# Nanobody design against a bacterial GIY-YIG nuclease family protein

Target sequence: MSSWFLYLVRTERGALYTGVSTDVQRRLEQHDSGRGAKSLRGAGALRLAFCAEVGERARALSLEARVKRLGKAQKERLVAAQPPPDGLNELLEELSGHRGAASRSADEESS

Starting nanobody (VHH): EVQLVESGGGVVQPGGSLRLSCVASRISSFLPMMAWYRQTPGNQRDWLATIDNGGDTYYADSVKGRFTVSRDNAKNTVYLQMNSLRPEDTALYYCRDQTGSYWGQGTLVTVSS

Predicted complex (target, then binder):
């Protein structure tokens, strides 16, 4: 079984779009050929700005949903930080305004 | 299937420079998002630098200003230029395709007087 990846792509106009895939390169080639996501049609050349192996499909979908809730500035901070896969959950909590101190289940990376 | 071959490691004096290369073969029409890591015995691999497929670069604070990642698309090669080397830079250096699970075999850098 192939591992799942979380990725962000940057359009020529600078927008960041979030996706998940088991084969990110093939997915980007589909976008180049016009067979990719509808929201990316006509976006010009795409640049991969972030990519991390995240394991199981369910985890990938959960992380994707969390990243899609981020605003542009928060996505830019994620890209600039280039977190490793096991640091993603902690960073996402910080970017989502974790100053409310809500007791949330933290994803468990081994430490 | 992507294959990665690192080279350019060796022994160098403190203050010296080395240029590492990572040649990728059997790649599609996209060059992947590539990163450099290093590892000392008993420790995790530390991220150093990333270059995306558009040429934007990102650096860990520990190497910013001393190391430069670059790529040559015509040769399917990613480079790590390491300047002002210090003994604590002694490590096994890896390149990685961040879109896959592949690691190179590593190239050893020893900084020693």
């Amino acid at each position: 079984m192939s591992s799942w990846f979380l990725y962000l792509v940057r359009t020529e106009r600078g927008a960041l779009y979030t996706g998940v895939s088991t084969d990110v390169q093939r997915r980007l080639e589909q976008h180049d050929s016009g067979r990719g996501a509808k929201s990316l049609r006509g976006a010009g050349a795409l640049r991969l700005a972030f990519c991390a192996e995240v394991g199981e499909r369910a985890r990938a979908l959960s992380l994707e949903a969390r990243v899609k809730r981020l605003g542009k500035a928060q996505k830019e901070r994620l890209v600039a930080a280039q977190p490793p896969p096991d640091g993603l959950n902690e960073l996402l909590e910080e970017l989502s305004g974790h100053r409310g101190a809500a007791s949330r289940s933290a994803d468990e990376e081994s430490s | 299937e992507v294959q990665l071959v690192e080279s350019g490691g060796g022994v160098v004096q403190p203050g010296g420079s080395l240029r590492l290369s990572c040649v990728a073969s059997r790649i599609s029409s996209f060059l992947p998002m590539m990163a450099w890591y290093r590892q000392t015995p008993g420790n995790q691999r530390d991220w150093l630098a990333t270059i995306d497929n558009g040429g934007d670069t990102y650096y860990a604070d520990s190497v910013k200003g001393r190391f430069t990642v670059s790529r040559d698309n015509a040769k399917n090669t990613v480079y790590l230029q390491m300047n002002s080397l210090r003994p604590e830079d002694t490590a096994l250096y890896y390149c990685r395709d961040q879109t896959g699970s592949y690691w190179g075999q590593g190239t050893l850098v020893t900084v020693s007087s």

The site on this GIY-YIG nuclease family protein comprised a strand running from Arg47 to Cys51, a helix carrying Gln25, Leu28 and Glu29, and a patch from Val79 to Gln82. Initially, the binder's Met33 lay against the strand, Pro32 and Thr99 met target Gln25, and Trp47 and Tyr58 rested on the patch. Binder Arg96 and Ser101 made polar contacts with target Glu53.

All structures and effects described here came from computational prediction, without experimental confirmation. Numbering is sequential along each chain and follows no antibody scheme. Every replacement was made in the binder, and each trial was compared with the template, the best design up to that point.

## Ser29Thr

Predicted affinity following Ser29Thr was maintained relative to the template. In CDR1, the serine had only grazed target Glu29, and threonine grazed both Glu29 and Gln25, while binder Thr99 lost its packing against Gln25. An extra methyl group apparently offered little at this edge, and the template was kept.

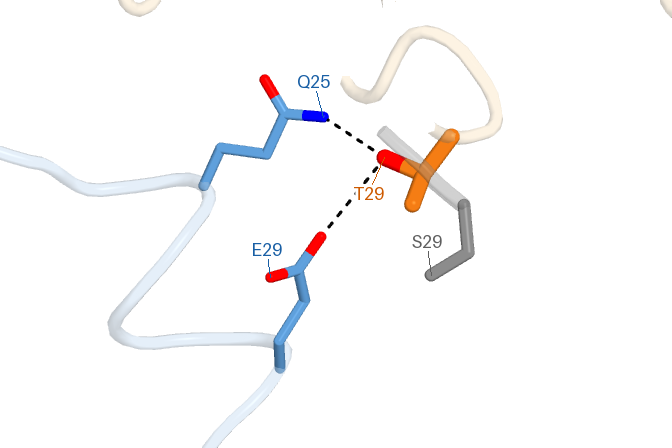
Ser29Thr near target Gln25 and Glu29, with the old side chain gray, the new one orange and target residues blue. These views use one predicted model apiece and draw its polar contacts as dashes; a bond that most other predictions lack is treated as absent in the text.

## Gly54Tyr/Gln98Ser

When Gly54Tyr/Gln98Ser was introduced, predicted binding declined. Gly54 in CDR2 had lightly touched target Arg47, and Gln98 in CDR3 had hydrogen-bonded to the backbone of target Cys51. Serine may have been too short for that bond, or tyrosine too bulky for the loop, but the variant had no reliable pose to examine. The pair was dropped.

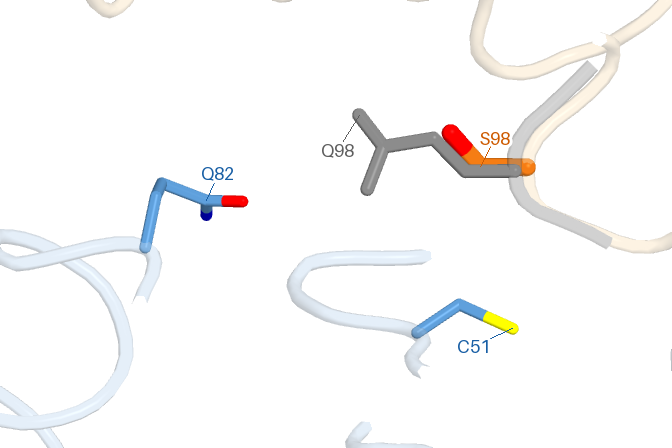
Gln98Ser with target Cys51 and Gln82.

## Met33Trp

In a word, the prediction for Met33Trp was worse, and by a large margin. The flexible CDR1 methionine had fitted against target Leu48, Ala49 and Phe50. With tryptophan, the binder could not be placed with confidence, suggesting that a large, rigid ring suited this surface poorly. Methionine stayed in the template.

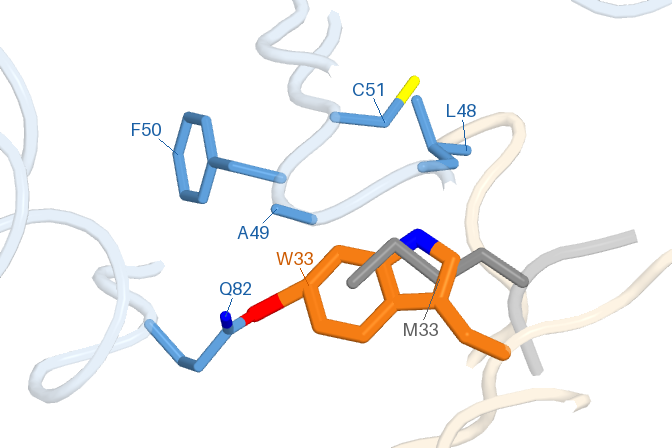
Met33Trp with target Leu48, Ala49, Phe50, Cys51 and Gln82.

## Asp52Phe/Tyr58Val

Modelled binding under Asp52Phe/Tyr58Val was impaired. In CDR2, Asp52 had skimmed target Leu48, while Tyr58 had covered target Val79 and Gln82. No dependable pose emerged. Crowding beside the strand and the loss of a broad aromatic surface were both plausible causes, and neither replacement was retained.

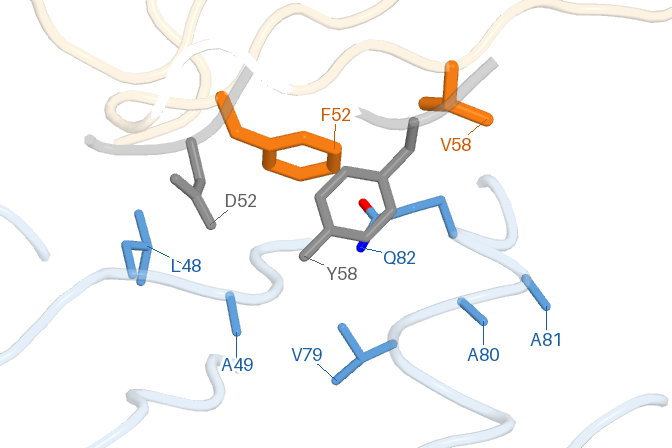
Tyr58Val and Asp52Phe with target Leu48, Ala49 and Val79 through Gln82.

## Asn53Gln/Tyr58Trp

Asn53Gln/Tyr58Trp was predicted to leave binding about unchanged. Asn53 in CDR2 had made only glancing contact with target Leu46, Arg47 and Leu48, whereas the longer glutamine hydrogen-bonded to the Leu46 backbone and leaned on Arg47. Tryptophan kept the tyrosine's contact with target Gln82 but exchanged Val79 for Ala80. These chemically similar side chains seemed tolerated together, without a net benefit, so the template stood.

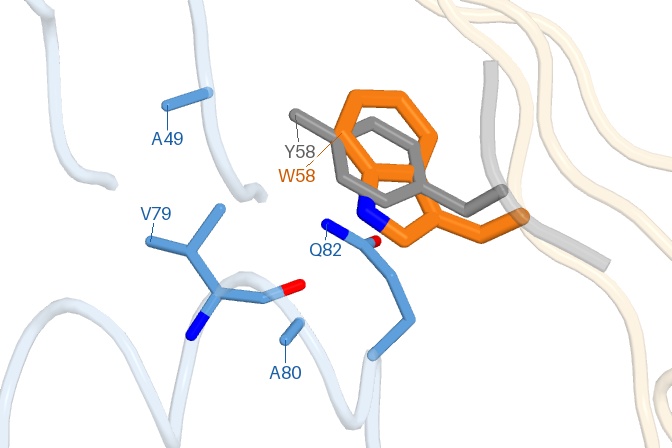
Tyr58Trp with target Ala49, Val79, Ala80 and Gln82.

## Asp56Asn

Affinity following Asp56Asn was computed to stay level with the template. The CDR2 aspartate had no persistent target contact, and asparagine only brushed target Arg47. Elsewhere, binder Ser29 gained a hydrogen bond to target Gln25. Removing the charge seemed to matter little in this template, and the replacement was not adopted.

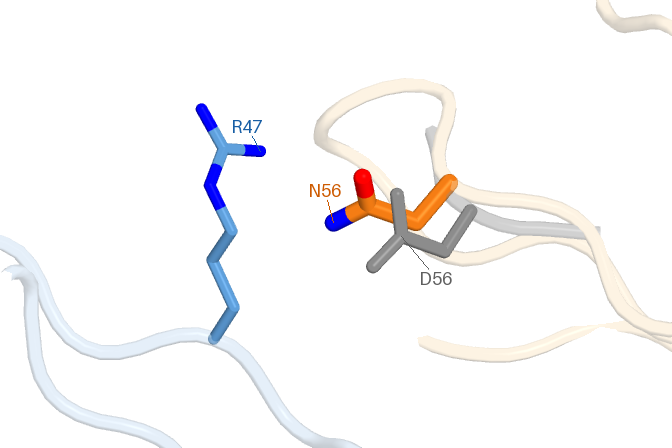
Asp56Asn beside target Arg47.

## Asp97His/Thr99Met

When Asp97His/Thr99Met was introduced, predicted binding fell sharply. In CDR3, Asp97 had been marginal to target Gln25, but Thr99 had nestled against target Val24, Gln25 and Cys51 and hydrogen-bonded to Gln25. Methionine is longer and has no hydroxyl, which might have spoiled that fit. The pose was too uncertain to check this, and histidine could also have contributed. Both were discarded.

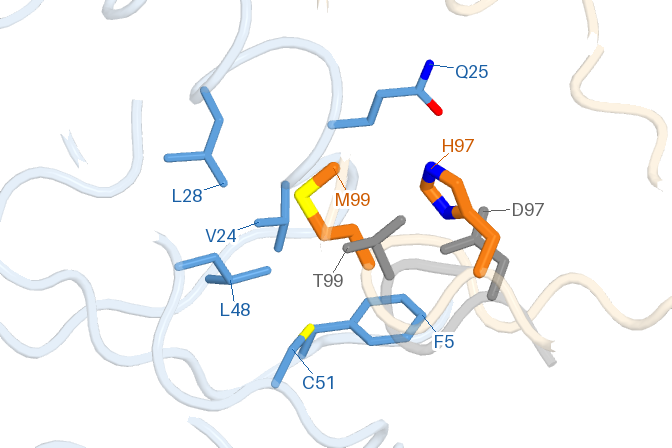
Thr99Met and Asp97His with target Phe5, Val24, Gln25, Leu28, Leu48 and Cys51.

## Gly54Gln/Gln98Trp

The short verdict on Gly54Gln/Gln98Trp was a far worse prediction. Again, the replacements affected the glycine near target Arg47 and the glutamine bonded to the target Cys51 backbone, and again no trustworthy pose resulted. Tryptophan could hardly have reproduced the slender amide's geometry, although the added side chain at 54 may have shared the cost. The template was unchanged.

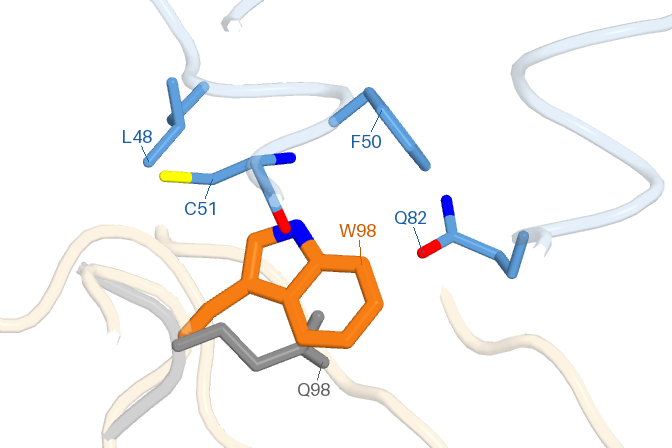
Gln98Trp, with the variant laid onto the earlier design's pose, near target Leu48, Phe50, Cys51 and Gln82.

## Met33Gln/Gln98Glu

Predicted binding under Met33Gln/Gln98Glu was severely impaired, and the pair was rejected. Glutamine put a polar group where methionine had met target Leu48, Ala49 and Phe50. Glutamate removed the side-chain hydrogen-bond donor from the residue that had engaged the target Cys51 backbone. Either could explain the failure to find a credible pose. Every variant that replaced Gln98 fared worse, but none changed it alone.

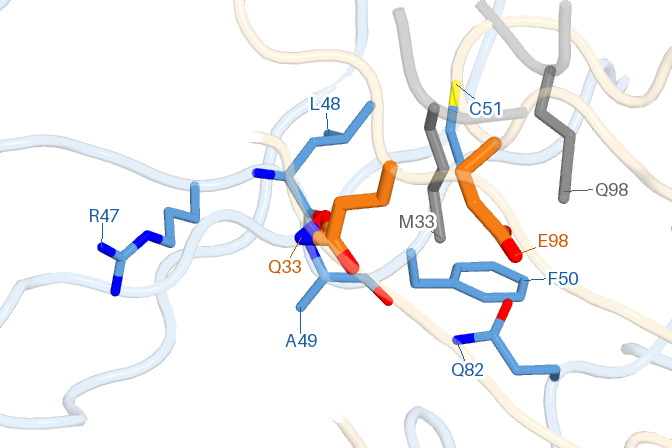
Met33Gln and Gln98Glu with target Arg47 through Cys51 and Gln82.

## Ser28Phe/Phe30Leu

Ser28Phe/Phe30Leu was expected to leave binding much as it was. In CDR1, Ser28 had brushed target Gln25 and Glu29, and Phe30 had brushed Gln25. Neither new side chain kept a stable contact, and binder Thr99 lost its packing against Gln25. Hydrophobic groups apparently found little use beside this polar helix face, and the pair was set aside.

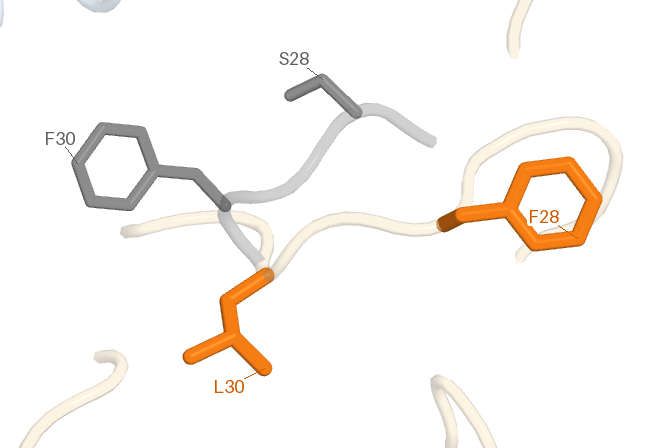
Phe30Leu and Ser28Phe, with the old binder laid onto the new pose and no target residue close enough to be drawn.

## Phe30Lys/Asp52Asn

Predicted affinity following Phe30Lys/Asp52Asn increased over the template. Lysine, like the phenylalanine before it, only grazed target Gln25. Asn52, however, hydrogen-bonded to the backbone of target Leu48, which the aspartate had merely skimmed. An amide can donate a hydrogen bond to a backbone carbonyl, as a charged carboxylate cannot, making this an attractive explanation, though the replacements were never separated. Both entered the template.

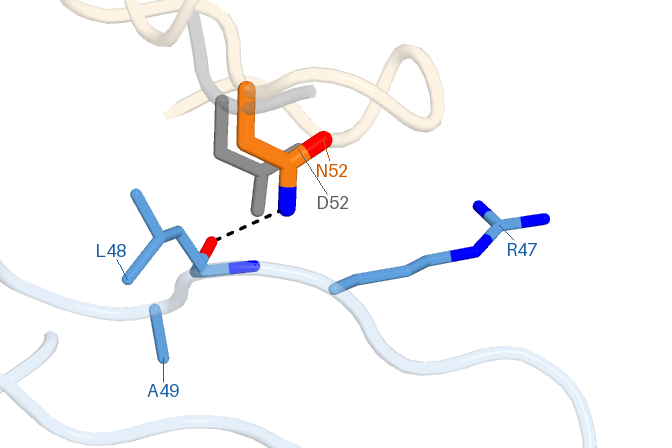
Asp52Asn with target Arg47, Leu48 and Ala49.

## Ser29Gly/Gly54Thr

When Ser29Gly/Gly54Thr was introduced into the new template, modelled binding held steady. Glycine gave up the serine's faint contact with target Gln25. Gly54 had by now formed a backbone hydrogen bond to target Arg47, which threonine traded for packing against the same residue. Binder Thr99 also lost its packing with Gln25. The exchanges may have roughly balanced, and neither replacement was carried forward.

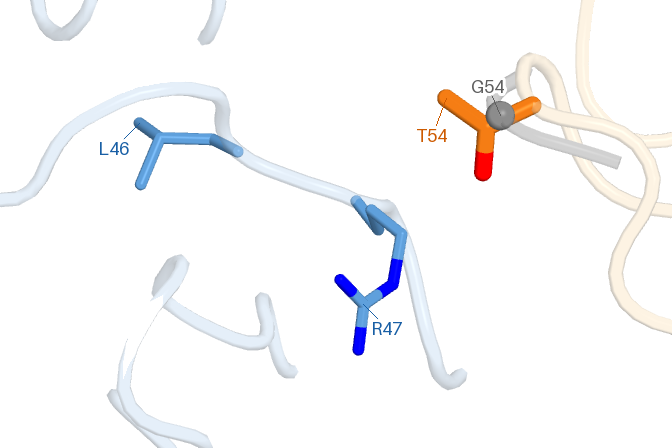
Gly54Thr with target Leu46 and Arg47.

## Gly54Ser/Ser101Lys

In a word, the prediction for Gly54Ser/Ser101Lys was neutral. Serine at 54 likewise traded the backbone hydrogen bond for packing against target Arg47. In CDR3, Ser101 had hydrogen-bonded to target Glu53, and lysine lay against that residue without forming a salt bridge, despite their opposite charges. Binder Pro32 gained contact with target Leu48, while Thr99 lost its packing against target Gln25. The template was retained.

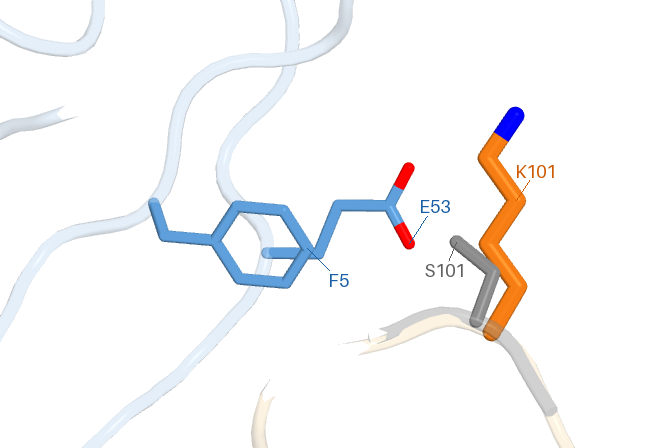
Ser101Lys with target Phe5 and Glu53.

## Pro32Leu

Predicted binding under Pro32Leu was improved. The CDR1 proline had only just reached target Gln25 in this template, whereas leucine settled against both Gln25 and Leu28. Binder Lys30 gained a backbone hydrogen bond to Gln25, although Thr99 lost its packing there. Leucine's longer nonpolar side chain probably filled space beside the helix, and removing the proline ring may have let the loop adjust. This single replacement joined the template.

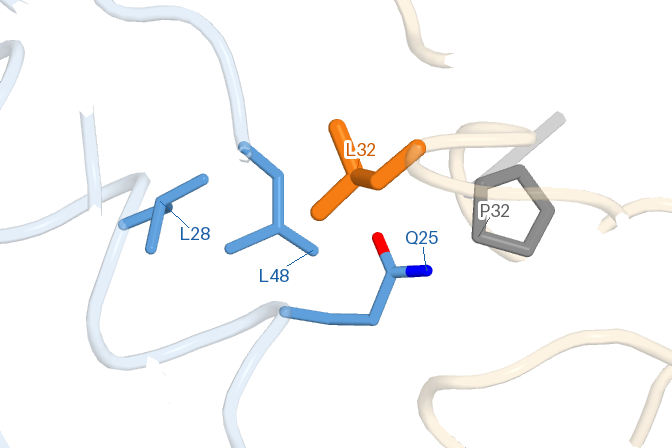
Pro32Leu with target Gln25, Leu28 and Leu48.

## Asp56Trp/Thr99Gly

Asp56Trp/Thr99Gly was predicted to weaken binding greatly. In this template, Asp56 had formed a salt bridge with target Arg47, and tryptophan kept only the packing. Thr99 had contacted target Val24 and Cys51 and hydrogen-bonded to Gln25, whereas glycine merely grazed Phe5 and Cys51.

The binder shifted. Its Leu32 moved from target Leu28 to Val24, and its Asn53 lost hydrogen bonds to the target Leu46 and Leu48 backbone. New contacts from binder Lys30 to target Gln25 and from binder Gln98 to target Gln82 evidently did not compensate. Either replacement could have unsettled the pose, and both were dropped.

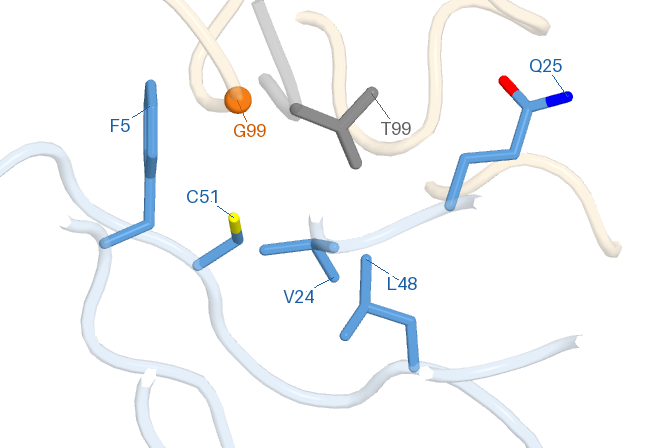
Thr99Gly with target Phe5, Val24, Gln25, Leu48 and Cys51.

## Met33Leu/Ser101Gly

Computed affinity following Met33Leu/Ser101Gly rose relative to the template. Leucine kept the methionine's contacts with target Leu48, Ala49 and Phe50 and added Cys51, while glycine gave up the serine's hydrogen bond to target Glu53. CDR1 also engaged more closely: Ser28 gained a backbone hydrogen bond to target Gln25, Lys30 lay against Gln25, and Leu32 reached target Leu48. A compact, branched side chain may have seated the loop better, though glycine's share was unresolved. Both replacements were carried forward.

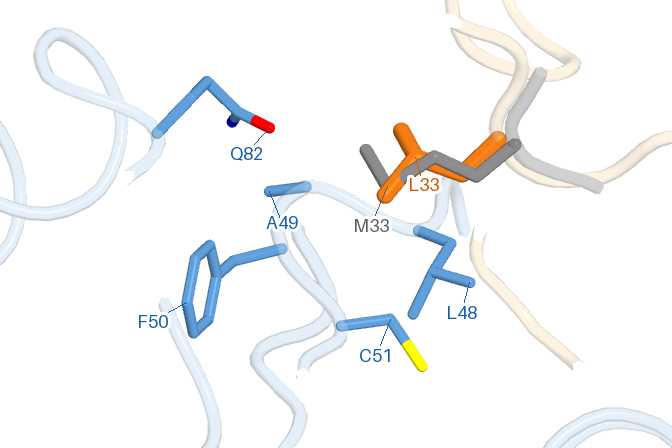
Met33Leu with target Leu48, Ala49, Phe50, Cys51 and Gln82.

## Lys30Asn/Leu33Trp

When Lys30Asn/Leu33Trp was introduced, predicted binding declined steeply. Lys30 had provided packing and a backbone hydrogen bond at target Gln25, plus a salt bridge to Glu29, whereas asparagine only brushed Gln25. Tryptophan kept the leucine's strand contacts and reached target Gln82, but binder Leu32 and Asn52 lost their packing against target Leu48, and Thr50 lost Gln82.

CDR3 gained contacts, with Arg96 bridging to target Glu53, Gln98 bonding to the Cys51 backbone and Thr99 meeting Val24, yet these did not rescue the design. The tryptophan may have displaced its neighbours, consistent with the poor result of Met33Trp alone, and losing the lysine may have added to the cost. The template was kept.

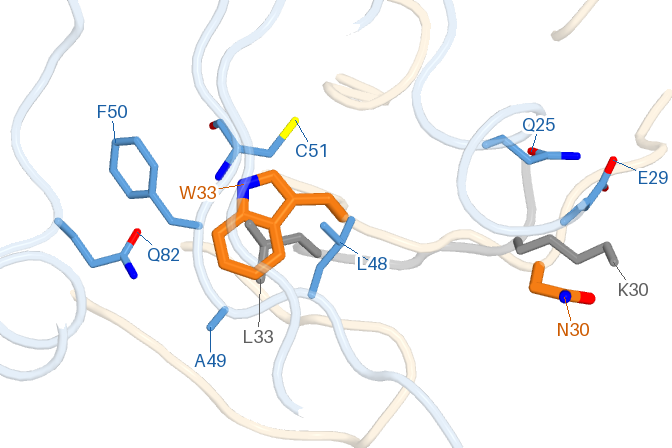
Leu33Trp and Lys30Asn with target Gln25, Glu29, Leu48 through Cys51 and Gln82.

## The final design and what the target favors

The best design carried Phe30Lys/Pro32Leu/Met33Leu/Asp52Asn/Ser101Gly. It was predicted to bind far better than the starting nanobody, with a confidently modelled interface.

Final sequence: EVQLVESGGGVVQPGGSLRLSCVASRISSKLLLMAWYRQTPGNQRDWLATINNGGDTYYADSVKGRFTVSRDNAKNTVYLQMNSLRPEDTALYYCRDQTGGYWGQGTLVTVSS

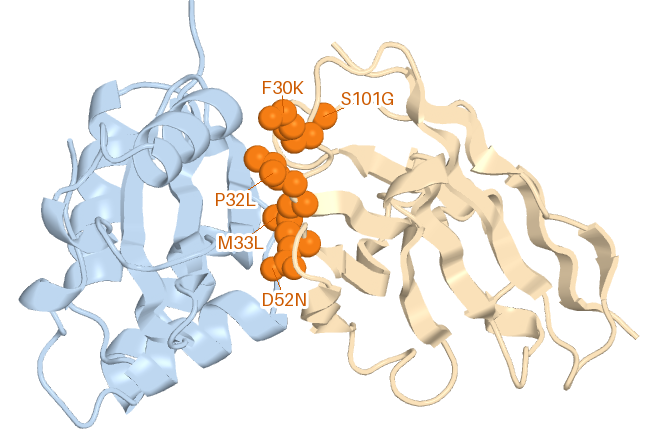
The whole final complex, with the target pale blue, the binder pale orange and side chains differing from the start shown as orange spheres.

The predictions favored medium-sized nonpolar side chains at the centre: binder Leu33 against target Leu48 through Cys51, and Leu32 against target Gln25 and Leu48. Only Pro32Leu showed its benefit in isolation. Along the strand, they favored amides at 52 and 53 for hydrogen bonds to the target Leu46 and Leu48 backbone, with Asp56 paired to target Arg47, although that charge had been dispensable in the starting design.

At the helix, the favored design used the backbone of binder Ser28 and Lys30 to hold target Gln25, and the lysine's charge to meet Glu29. Binder Trp47, Thr50 and an aromatic residue at 58 covered the patch around target Gln82, while Thr99 rested on target Cys51. Small residues were tolerated at 29 and 54, and polar contacts with target Glu53 were absent from the final interface.

Above all, the predictions argued against tryptophan at 33. With less certainty, because each was tested in a pair, they also disfavored glutamine at 33, phenylalanine at 52, bulky residues at 54, valine at 58, removing the charges at 30 and 56 once their salt bridges had formed, and replacing Gln98 or Thr99.